# Reshaping a nanobody's interface with a putative phage head-tail adaptor

The target, a putative phage head-tail adaptor from Sphingobium: MAFQPLRAGDLRTRIRIEVEGRVSNGQGGWTTAWSPVAVIWAKKVPLRGDEITRDSIQRAVSVTRFVIRHRSDVTAKHRIVEVKQVGEAYEVIGGPWNIRRIDDPYGRRDRLELDCEWQAGLG

The starting nanobody: QVQLQESGGGLVQAGGSLRLSCAGSGRTSSILLMAWFRQAPGKEREFVSSIYWDGGDKVYRDSVKGRFTIARDNAANAVYLQMNSLKPEDTAVYYCAAVDSKSFQFYWGQGTQVTVSS

The predicted pose of the binder on its target:
């Protein structure tokens, strides 16, 4: 496969990258909180296959690829939500997805491919 | 392309055990995950279990938790499904599947029949 540049027009999905933090609950325990790392544009790439549908297969193995411009601060500890801008705020419209694989497929530091698993019940 | 071959199916009495194997060949260096599905006659194909190639995280359908165990052998490019305490409702064709991260595409094996008699 020949190298194909990642064009700005391909980045049509707005995502928020989030990191898990821990906050004391004041009673000797911890509360989990997710904090924004960035809101950026991504290319959302669906899983391909002859029989991929919205039925039992897609719901059971819900993996999605997000392609973003290269950055060094994204790790498998982060999660992704899809957002839309509503006024001056962002509303979550999809996700969350756990990041399962991060790759720079051409070694050129021009993009990252994030292979992500959707977690039912958190969206 | 990824090619998948299941083996290990057969006829077993209720309460018995079987171990299914799925060997991958072709372009296997970029497998993201492998999975088992099953399809009983007249029913939709349903998820059974999956395992991520990196990290080894496992997912099970609720009805098989505690009875089925998925495992991988990265050196053999293979995944296994150990099925214990089998019940007649486990009767189905079991399909191996893989997601290849390079093509970002889902691939199916040919299936292997499991029949559990009472």
């Amino acid at each position: 496969m020949a190298f194909q540049p990642l064009r700005a027009g391909d980045l049509r999905t707005r995502i928020r990258i989030e990191v898990e933090g821990r906050v004391s609950n004041g009673q000797g325990g911890w509360t989990t909180a997710w904090s924004p790392v960035a809101v950026i544009w991504a290319k959302k790439v669906p899983l391909r296959g002859d029989e991929i549908t919205r039925d039992s297969i897609q719901r059971a193995v819900s993996v999605t690829r997000f392609v973003i411009r290269h950055r060094s601060d994204v790790t498998a500890k982060h999660r992704i939500v899809e957002v839309k801008q509503v006024g001056e705020a962002y509303e979550v419209i999809g996700g969350p997805w756990n990041i399962r694989r991060i790759d720079d497929p051409y070694g050129r530091r021009d993009r990252l491919e994030l292979d992500c698993e959707w977690q039912a019940g958190l969206g | 392309q990824v090619q998948l071959q299941e083996s290990g199916g057969g006829l077993v009495q209720a309460g018995g055990s079987l171990r299914l194997s799925c060997a991958g060949s072709g372009r296997t260096s970029s497998i993201l995950l492998m999975a088992w599905f099953r399809q009983a006659p007249g029913k939709e194909r349903e998820f059974v279990s999956s395992i991520y190639w990196d990290g080894g995280d496992k997912v099970y359908r609720d009805s098989v938790k505690g009875r089925f165990t998925i495992a991988r052998d990265n050196a053999a490019n293979a995944v296994y499904l150990q099925m214990n305490s089998l019940k007649p409702e486990d009767t189905a064709v079991y399909y191996c599947a893989a997601v290849d991260s390079k093509s970002f595409q889902f691939y199916w094996g040919q299936g292997t029949q499991v029949t559990v008699s009472s």

The site combines an exposed hydrophobic patch (target L47, I57, A60 and V61) with strands bearing charged side chains (target R65, R100, R101, D115 and E117). The nanobody's CDR3, assisted by framework residues F37, F47 and W108, covers the patch, while CDR1 and CDR2 reach the strands. Residues are numbered sequentially along each chain, with no antibody numbering scheme.

Every structure and outcome here is computed, not measured. Each candidate is made from the running best and compared with it.

## Y52→Q + S101→D + F104→Y + F106→Y

Binder Y52 lies against target R100 and E117, and binder S101 hydrogen-bonds to target R65 and R101. The two CDR3 phenylalanines flank target L47, each making a backbone hydrogen bond with target R48.

This variant is predicted to lose much of its affinity. The model cannot place it reliably, and no single swap can be blamed. The starting design stays.

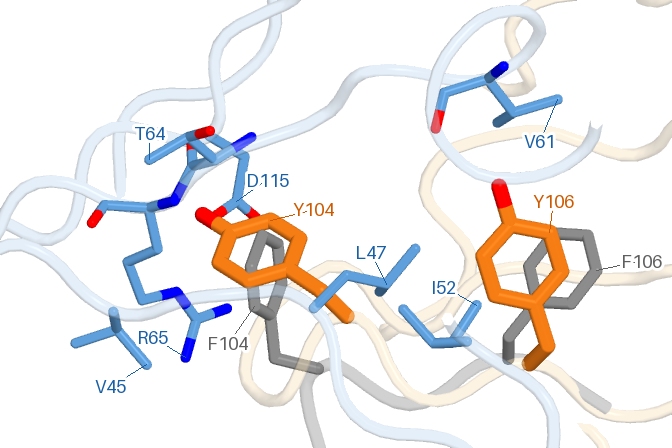
F104→Y and F106→Y overlaid on the earlier pose near target V45, L47, V61 and R65, with old side chains gray, new ones orange and target residues blue. In every panel, a dashed line is a polar contact in that particular model; the text follows the consensus of the predictions, so the two can differ.

## F106→Y

Binder F106 rests on target L47, I57 and V61.

Versus the running best, F106→Y is predicted to bind about equally well. The tyrosine leaves target V61 and hydrogen-bonds to the backbone of target D50 and R54. New polar contacts may just offset lost hydrophobic packing, and the swap is not kept.

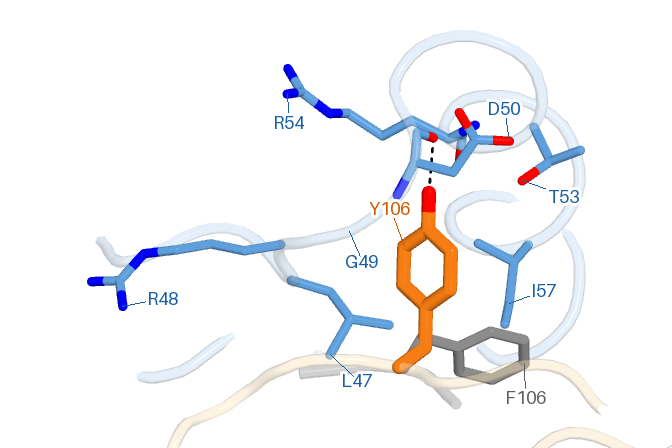
F106→Y beside target L47, D50, R54 and I57.

## Y52→W

Binder Y52, in CDR2, touches target R100 and E117.

Flag on Y52→W: a predicted affinity gain. Tryptophan keeps those neighbors, extends to target V63, D115 and C116, and hydrogen-bonds to E117. Its broader ring and indole NH probably suit this flat, partly charged surface, although binder S101 loses target R101 and binder F104 loses target D115. W52 joins the running best.

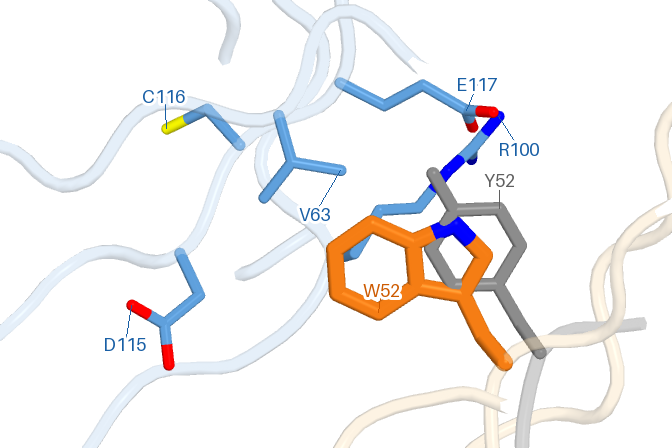
Y52→W against target V63, R100, D115, C116 and E117.

## F104→K

Binder F104 nestles among target V45, P46, L47, V63, T64 and R65.

The F104→K variant is expected to lose affinity heavily, and no convincing complex emerges. Lysine likely fills this largely nonpolar hollow poorly, while bringing a positive charge near target R65.

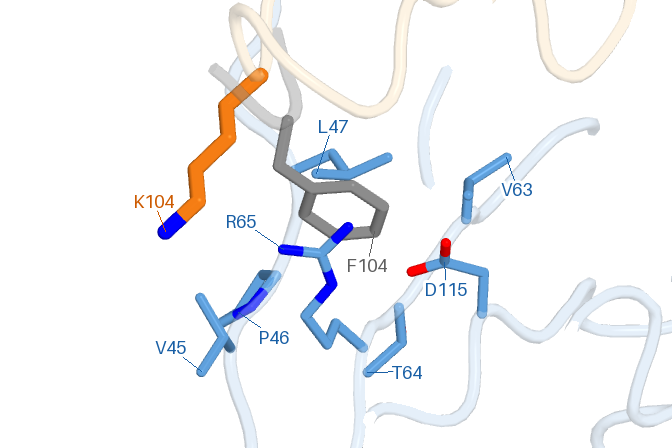
F104→K among target V45, L47, V63 and R65.

## V99→T + F106→Y

Binder V99 touches target L47. Binder F106 now lies along target L47, R48, G49, T53, R54 and I57.

Versus the running best, the pair is modelled to bind far worse, with no dependable placement. F106→Y was neutral before W52 arrived, so suspicion falls on threonine's hydroxyl beside a hydrophobic target residue, though that swap is not tested alone.

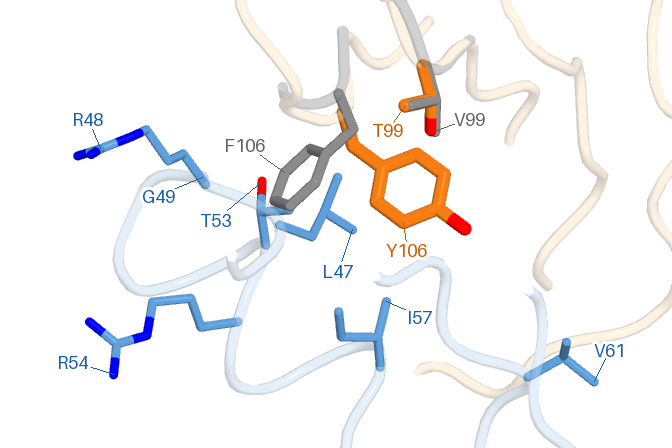
V99→T and F106→Y near target L47, R54, I57 and V61.

## L32→Y + F104→Y

Binder L32, in CDR1, leans on target R101 and D115, while binder F104 occupies the hollow between target V45 and R65.

Flag on L32→Y + F104→Y: a large predicted affinity loss. The binding geometry becomes uncertain, leaving no contacts from which to judge either tyrosine.

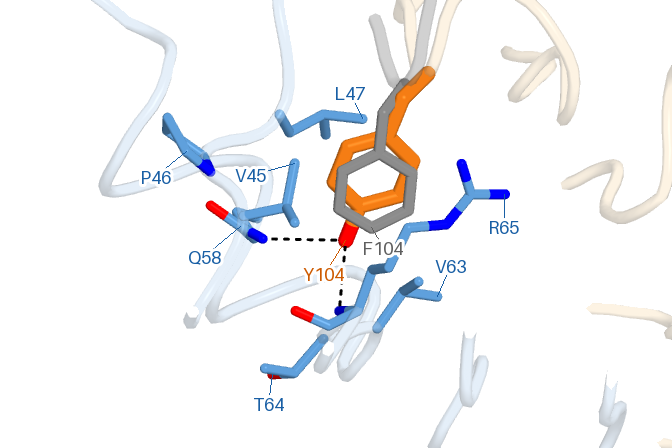
F104→Y surrounded by target V45, L47, V63 and R65.

## L32→Y

This candidate changes only binder L32, the neighbor of target R101 and D115.

The L32→Y variant is predicted to lose affinity. Tyrosine hydrogen-bonds to target D115, and binder S101 regains its hydrogen bond to target R101, but binder W52 loses target D115 and C116. The two rings may compete for space. The loss is milder than in the preceding pair, suggesting that F104→Y adds a cost in that setting.

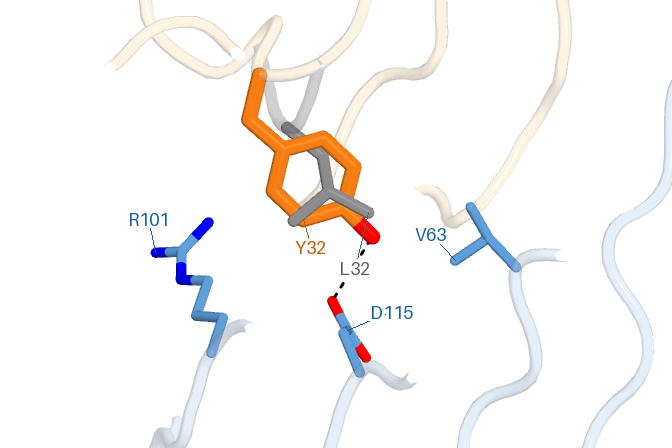
L32→Y next to target V63, R101 and D115.

## W52→N + F104→I + Q105→Y + F106→Y

Binder W52 spans the strands around target E117. Binder F104, Q105 and F106 run along the target loop containing R48, which Q105 touches.

Versus the running best, this combination is computed to bind far worse, and its position on the target is unresolved. Removing large rings at both 52 and 104 is a plausible cause, but the swaps cannot be separated.

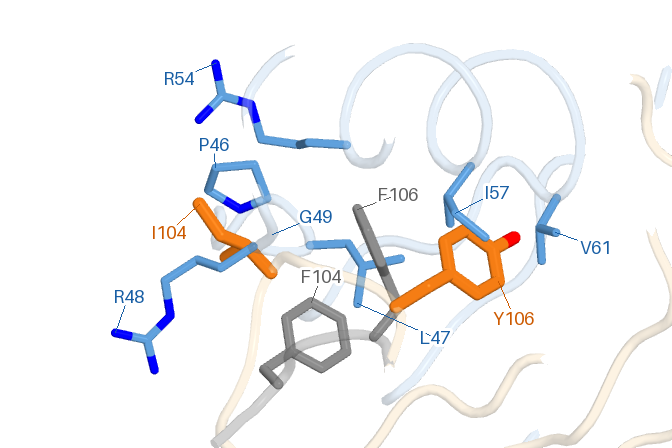
F104→I and F106→Y overlaid on the earlier pose near target P46, L47, R48 and I57.

## L32→N + L33→I + S103→R + F106→Y

Binder L32 meets target R101 and D115, and binder L33 meets target V61. Binder S103 grazes target R48, and binder F106 lies between target L47 and I57.

Flag on these swaps: a steep predicted drop in affinity. No trustworthy arrangement is found. An arginine near target R48 could be repelled, though the CDR1 changes might matter just as much.

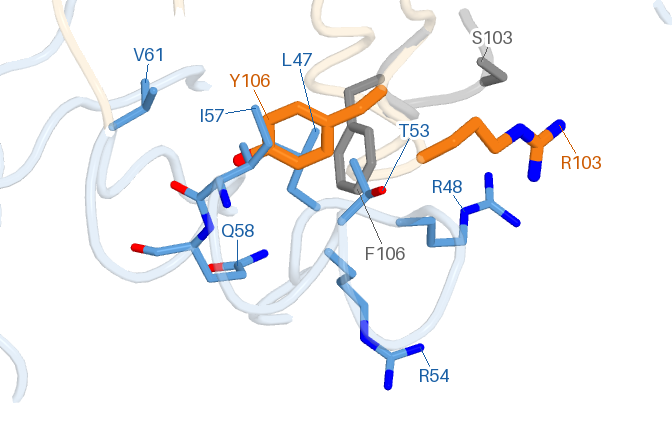
S103→R and F106→Y overlaid on the earlier pose near target L47, R48, R54 and I57.

## D57→Q + F106→W

Binder D57 forms a salt bridge with target R100. Binder F106 covers the stretch from target L47 to I57.

The D57→Q + F106→W variant is predicted to gain affinity. Glutamine still touches target R100, without the salt bridge. Tryptophan contacts target L47, G49, I57 and V61 and preserves the backbone bond with R48. Better coverage of the hydrophobic patch may explain the gain, but neither swap is isolated. Both carry forward.

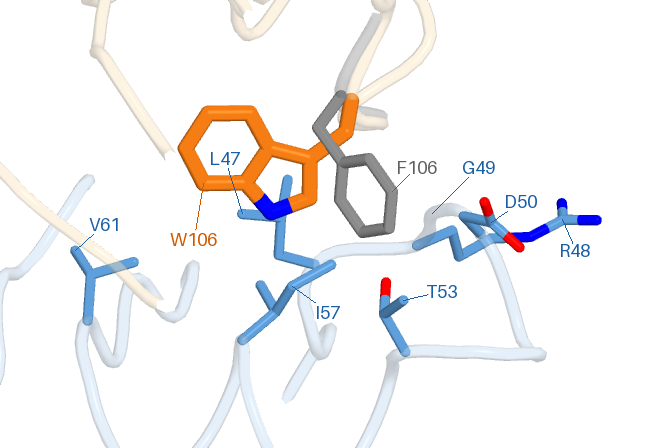
F106→W over target L47, G49, I57 and V61.

## W52→M

Binder W52 now contacts target V63, R100, D115 and E117, hydrogen-bonding to the last.

Versus the running best, W52→M is expected to bind worse. Methionine retains only target R100 and E117, with no hydrogen bond, while binder S101 settles back against target R101. Hydrophobicity alone apparently cannot replace the indole's breadth and donor group.

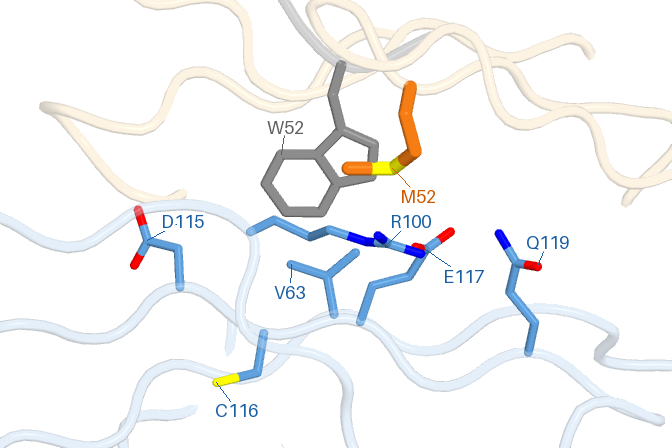
W52→M facing target V63, R100, D115 and E117.

## W52→Y + F104→Y

Binder W52 donates its hydrogen bond to target E117, and binder F104 sits between target V45 and R65.

Flag on W52→Y + F104→Y: a major predicted affinity loss. The model settles on no credible complex. Restoring Y52 undoes an earlier gain, which probably contributes, but the share due to Y104 is unknown.

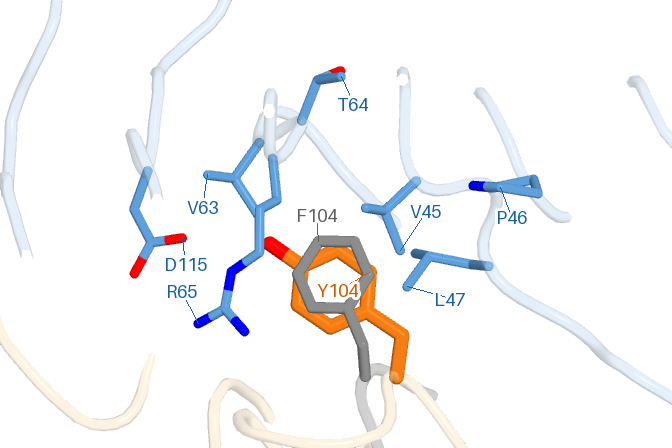
F104→Y near target V45, L47, T64 and R65.

## S101→T

Binder S101 holds target R65 through a hydrogen bond involving the backbone.

The S101→T variant is predicted to keep roughly the affinity of the running best. The bond survives, and threonine adds contact with target R101, perhaps too exposed to matter. Serine stays.

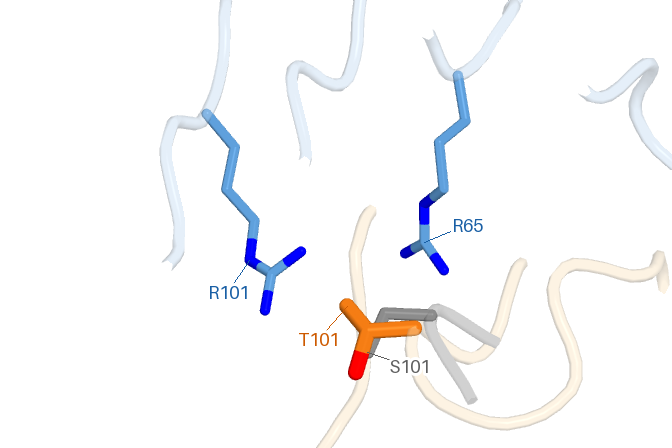
S101→T with target R65 and R101.

## D54→Y + Q57→W + V59→H + V99→E

In CDR2, binder D54 brushes target R101, Q57 touches target R100, and V59 skims target E117. In CDR3, binder V99 rests on target L47.

Versus the running best, this set is predicted to bind far worse. Binder H59 gains a hydrogen bond to target E117 and W57 stays on target R100, but Y54 finds no lasting partner and E99 hardly reaches target L47. Binder F104 loses target P46, T64 and its backbone bond with R48. A charge beside the hydrophobic patch may unsettle CDR3, although the other swaps could contribute.

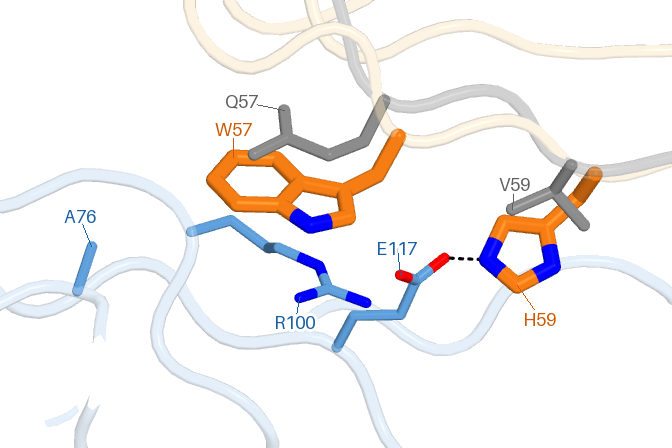
Q57→W and V59→H near target R100 and E117.

## Q57→E

Binder Q57 lies against target R100.

Flag on Q57→E: a predicted no-op for affinity. Glutamate touches the same arginine without forming a salt bridge, and binder W106 loses target V61. Negative charge seems to buy little here, so the swap is set aside.

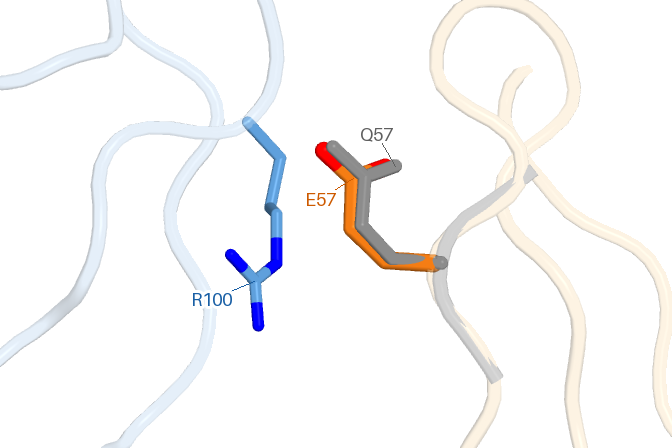
Q57→E beside target R100.

## L33→F + W52→Y

Binder L33 now only grazes target V63, which binder W52 also contacts on its way to target D115 and E117.

The L33→F + W52→Y variant is expected to lose a great deal of affinity, and its docking is unreliable. Giving up the tryptophan likely hurts, and phenylalanine may crowd the interface.

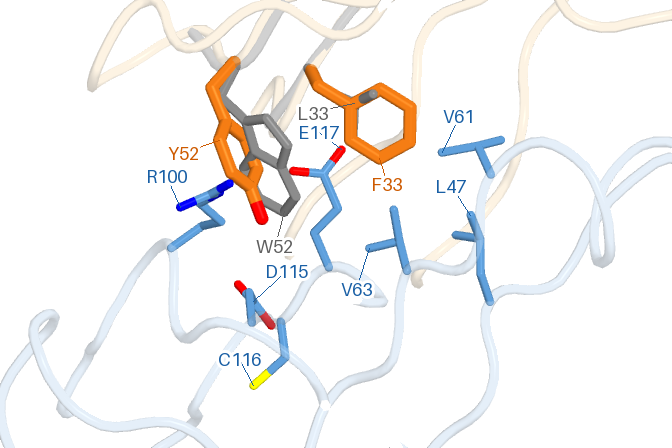
L33→F and W52→Y overlaid on the earlier pose near target V61, V63, R100 and E117.

## Q57→E + V99→L + F104→Y + W106→F

Binder Q57 touches target R100. Binder V99, F104 and W106 surround target L47, with both aromatic residues bonded through their backbones to target R48.

Versus the running best, this combination is predicted to bind better, and all four swaps carry forward. Binder Y104 keeps the R48 bond and adds one to the backbone of target R65, while leaving target V63 and T64. Binder L99 lightly touches target L47 and V63. Binder F106 covers target L47, I57 and V61 but lacks the R48 bond, and binder E57 stays on target R100.

Earlier candidates containing Y104 all fared badly, so its value appears to depend on its neighbors. L99 and F106 may let the ring sit where its hydroxyl finds a partner, but no swap can take sole credit.

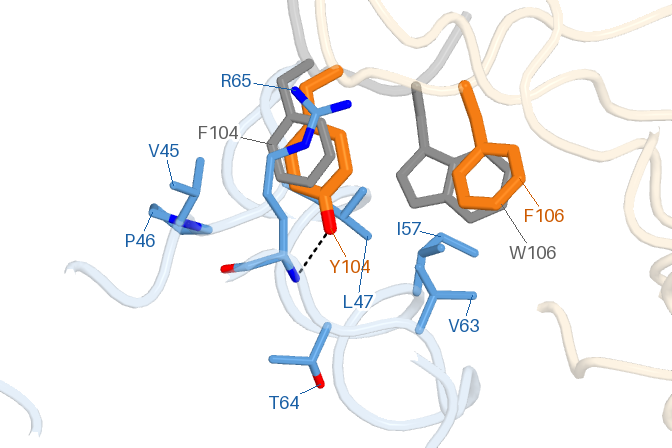
F104→Y and W106→F around target V45, L47, I57 and R65.

## G55→K

Binder G55, in CDR2, has no persistent contact with the target.

Flag on G55→K: little predicted change in affinity. Lysine finds no partner either, probably remaining in solvent. Elsewhere, binder R45 picks up contact with target I57. The swap is not kept.

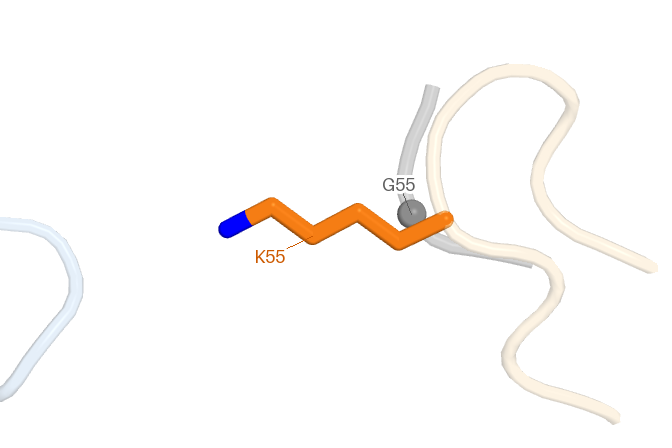
G55→K, with no target residue near enough to be drawn.

## The resulting design

The best design overall: QVQLQESGGGLVQAGGSLRLSCAGSGRTSSILLMAWFRQAPGKEREFVSSIWWDGGEKVYRDSVKGRFTIARDNAANAVYLQMNSLKPEDTAVYYCAALDSKSYQFYWGQGTQVTVSS

It differs from the start by Y52→W + D57→E + V99→L + F104→Y. It is predicted to bind far better, with a confidently modelled interface.

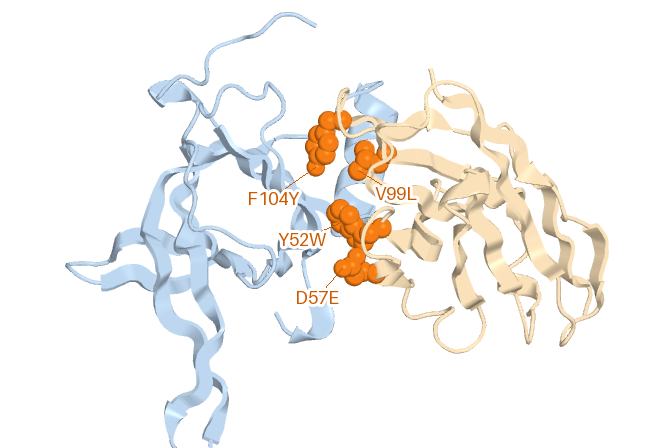
The whole final complex, with the target pale blue, the binder pale orange and side chains that differ from the start as orange spheres.

## What this target wants

The predictions favor aromatic side chains at binder positions 52, 104 and 106. At 52 they prefer tryptophan, spreading over target V63, R100 and D115 and hydrogen-bonding to E117. At 104 they favor a ring against target V45, L47 and R65, with a backbone bond to R48. Phenylalanine serves there, and tyrosine appears in an improved design only alongside E57, L99 and F106. Position 106 accepts several aromatics over target L47 and I57, with binder F37, F47 and W108 completing the hydrophobic cover.

The better designs keep leucines at binder 32 and 33 and an aliphatic residue at 99. Serine and threonine score alike at 101, as do glutamine and glutamate at 57, where a salt bridge appears dispensable.

The predictions argue against lysine at 104, smaller replacements for W52, and tyrosine at 32 beside it. Less directly, they discourage polar or charged residues at 99. An added hydrogen bond is not enough if it comes at the expense of the aromatic packing.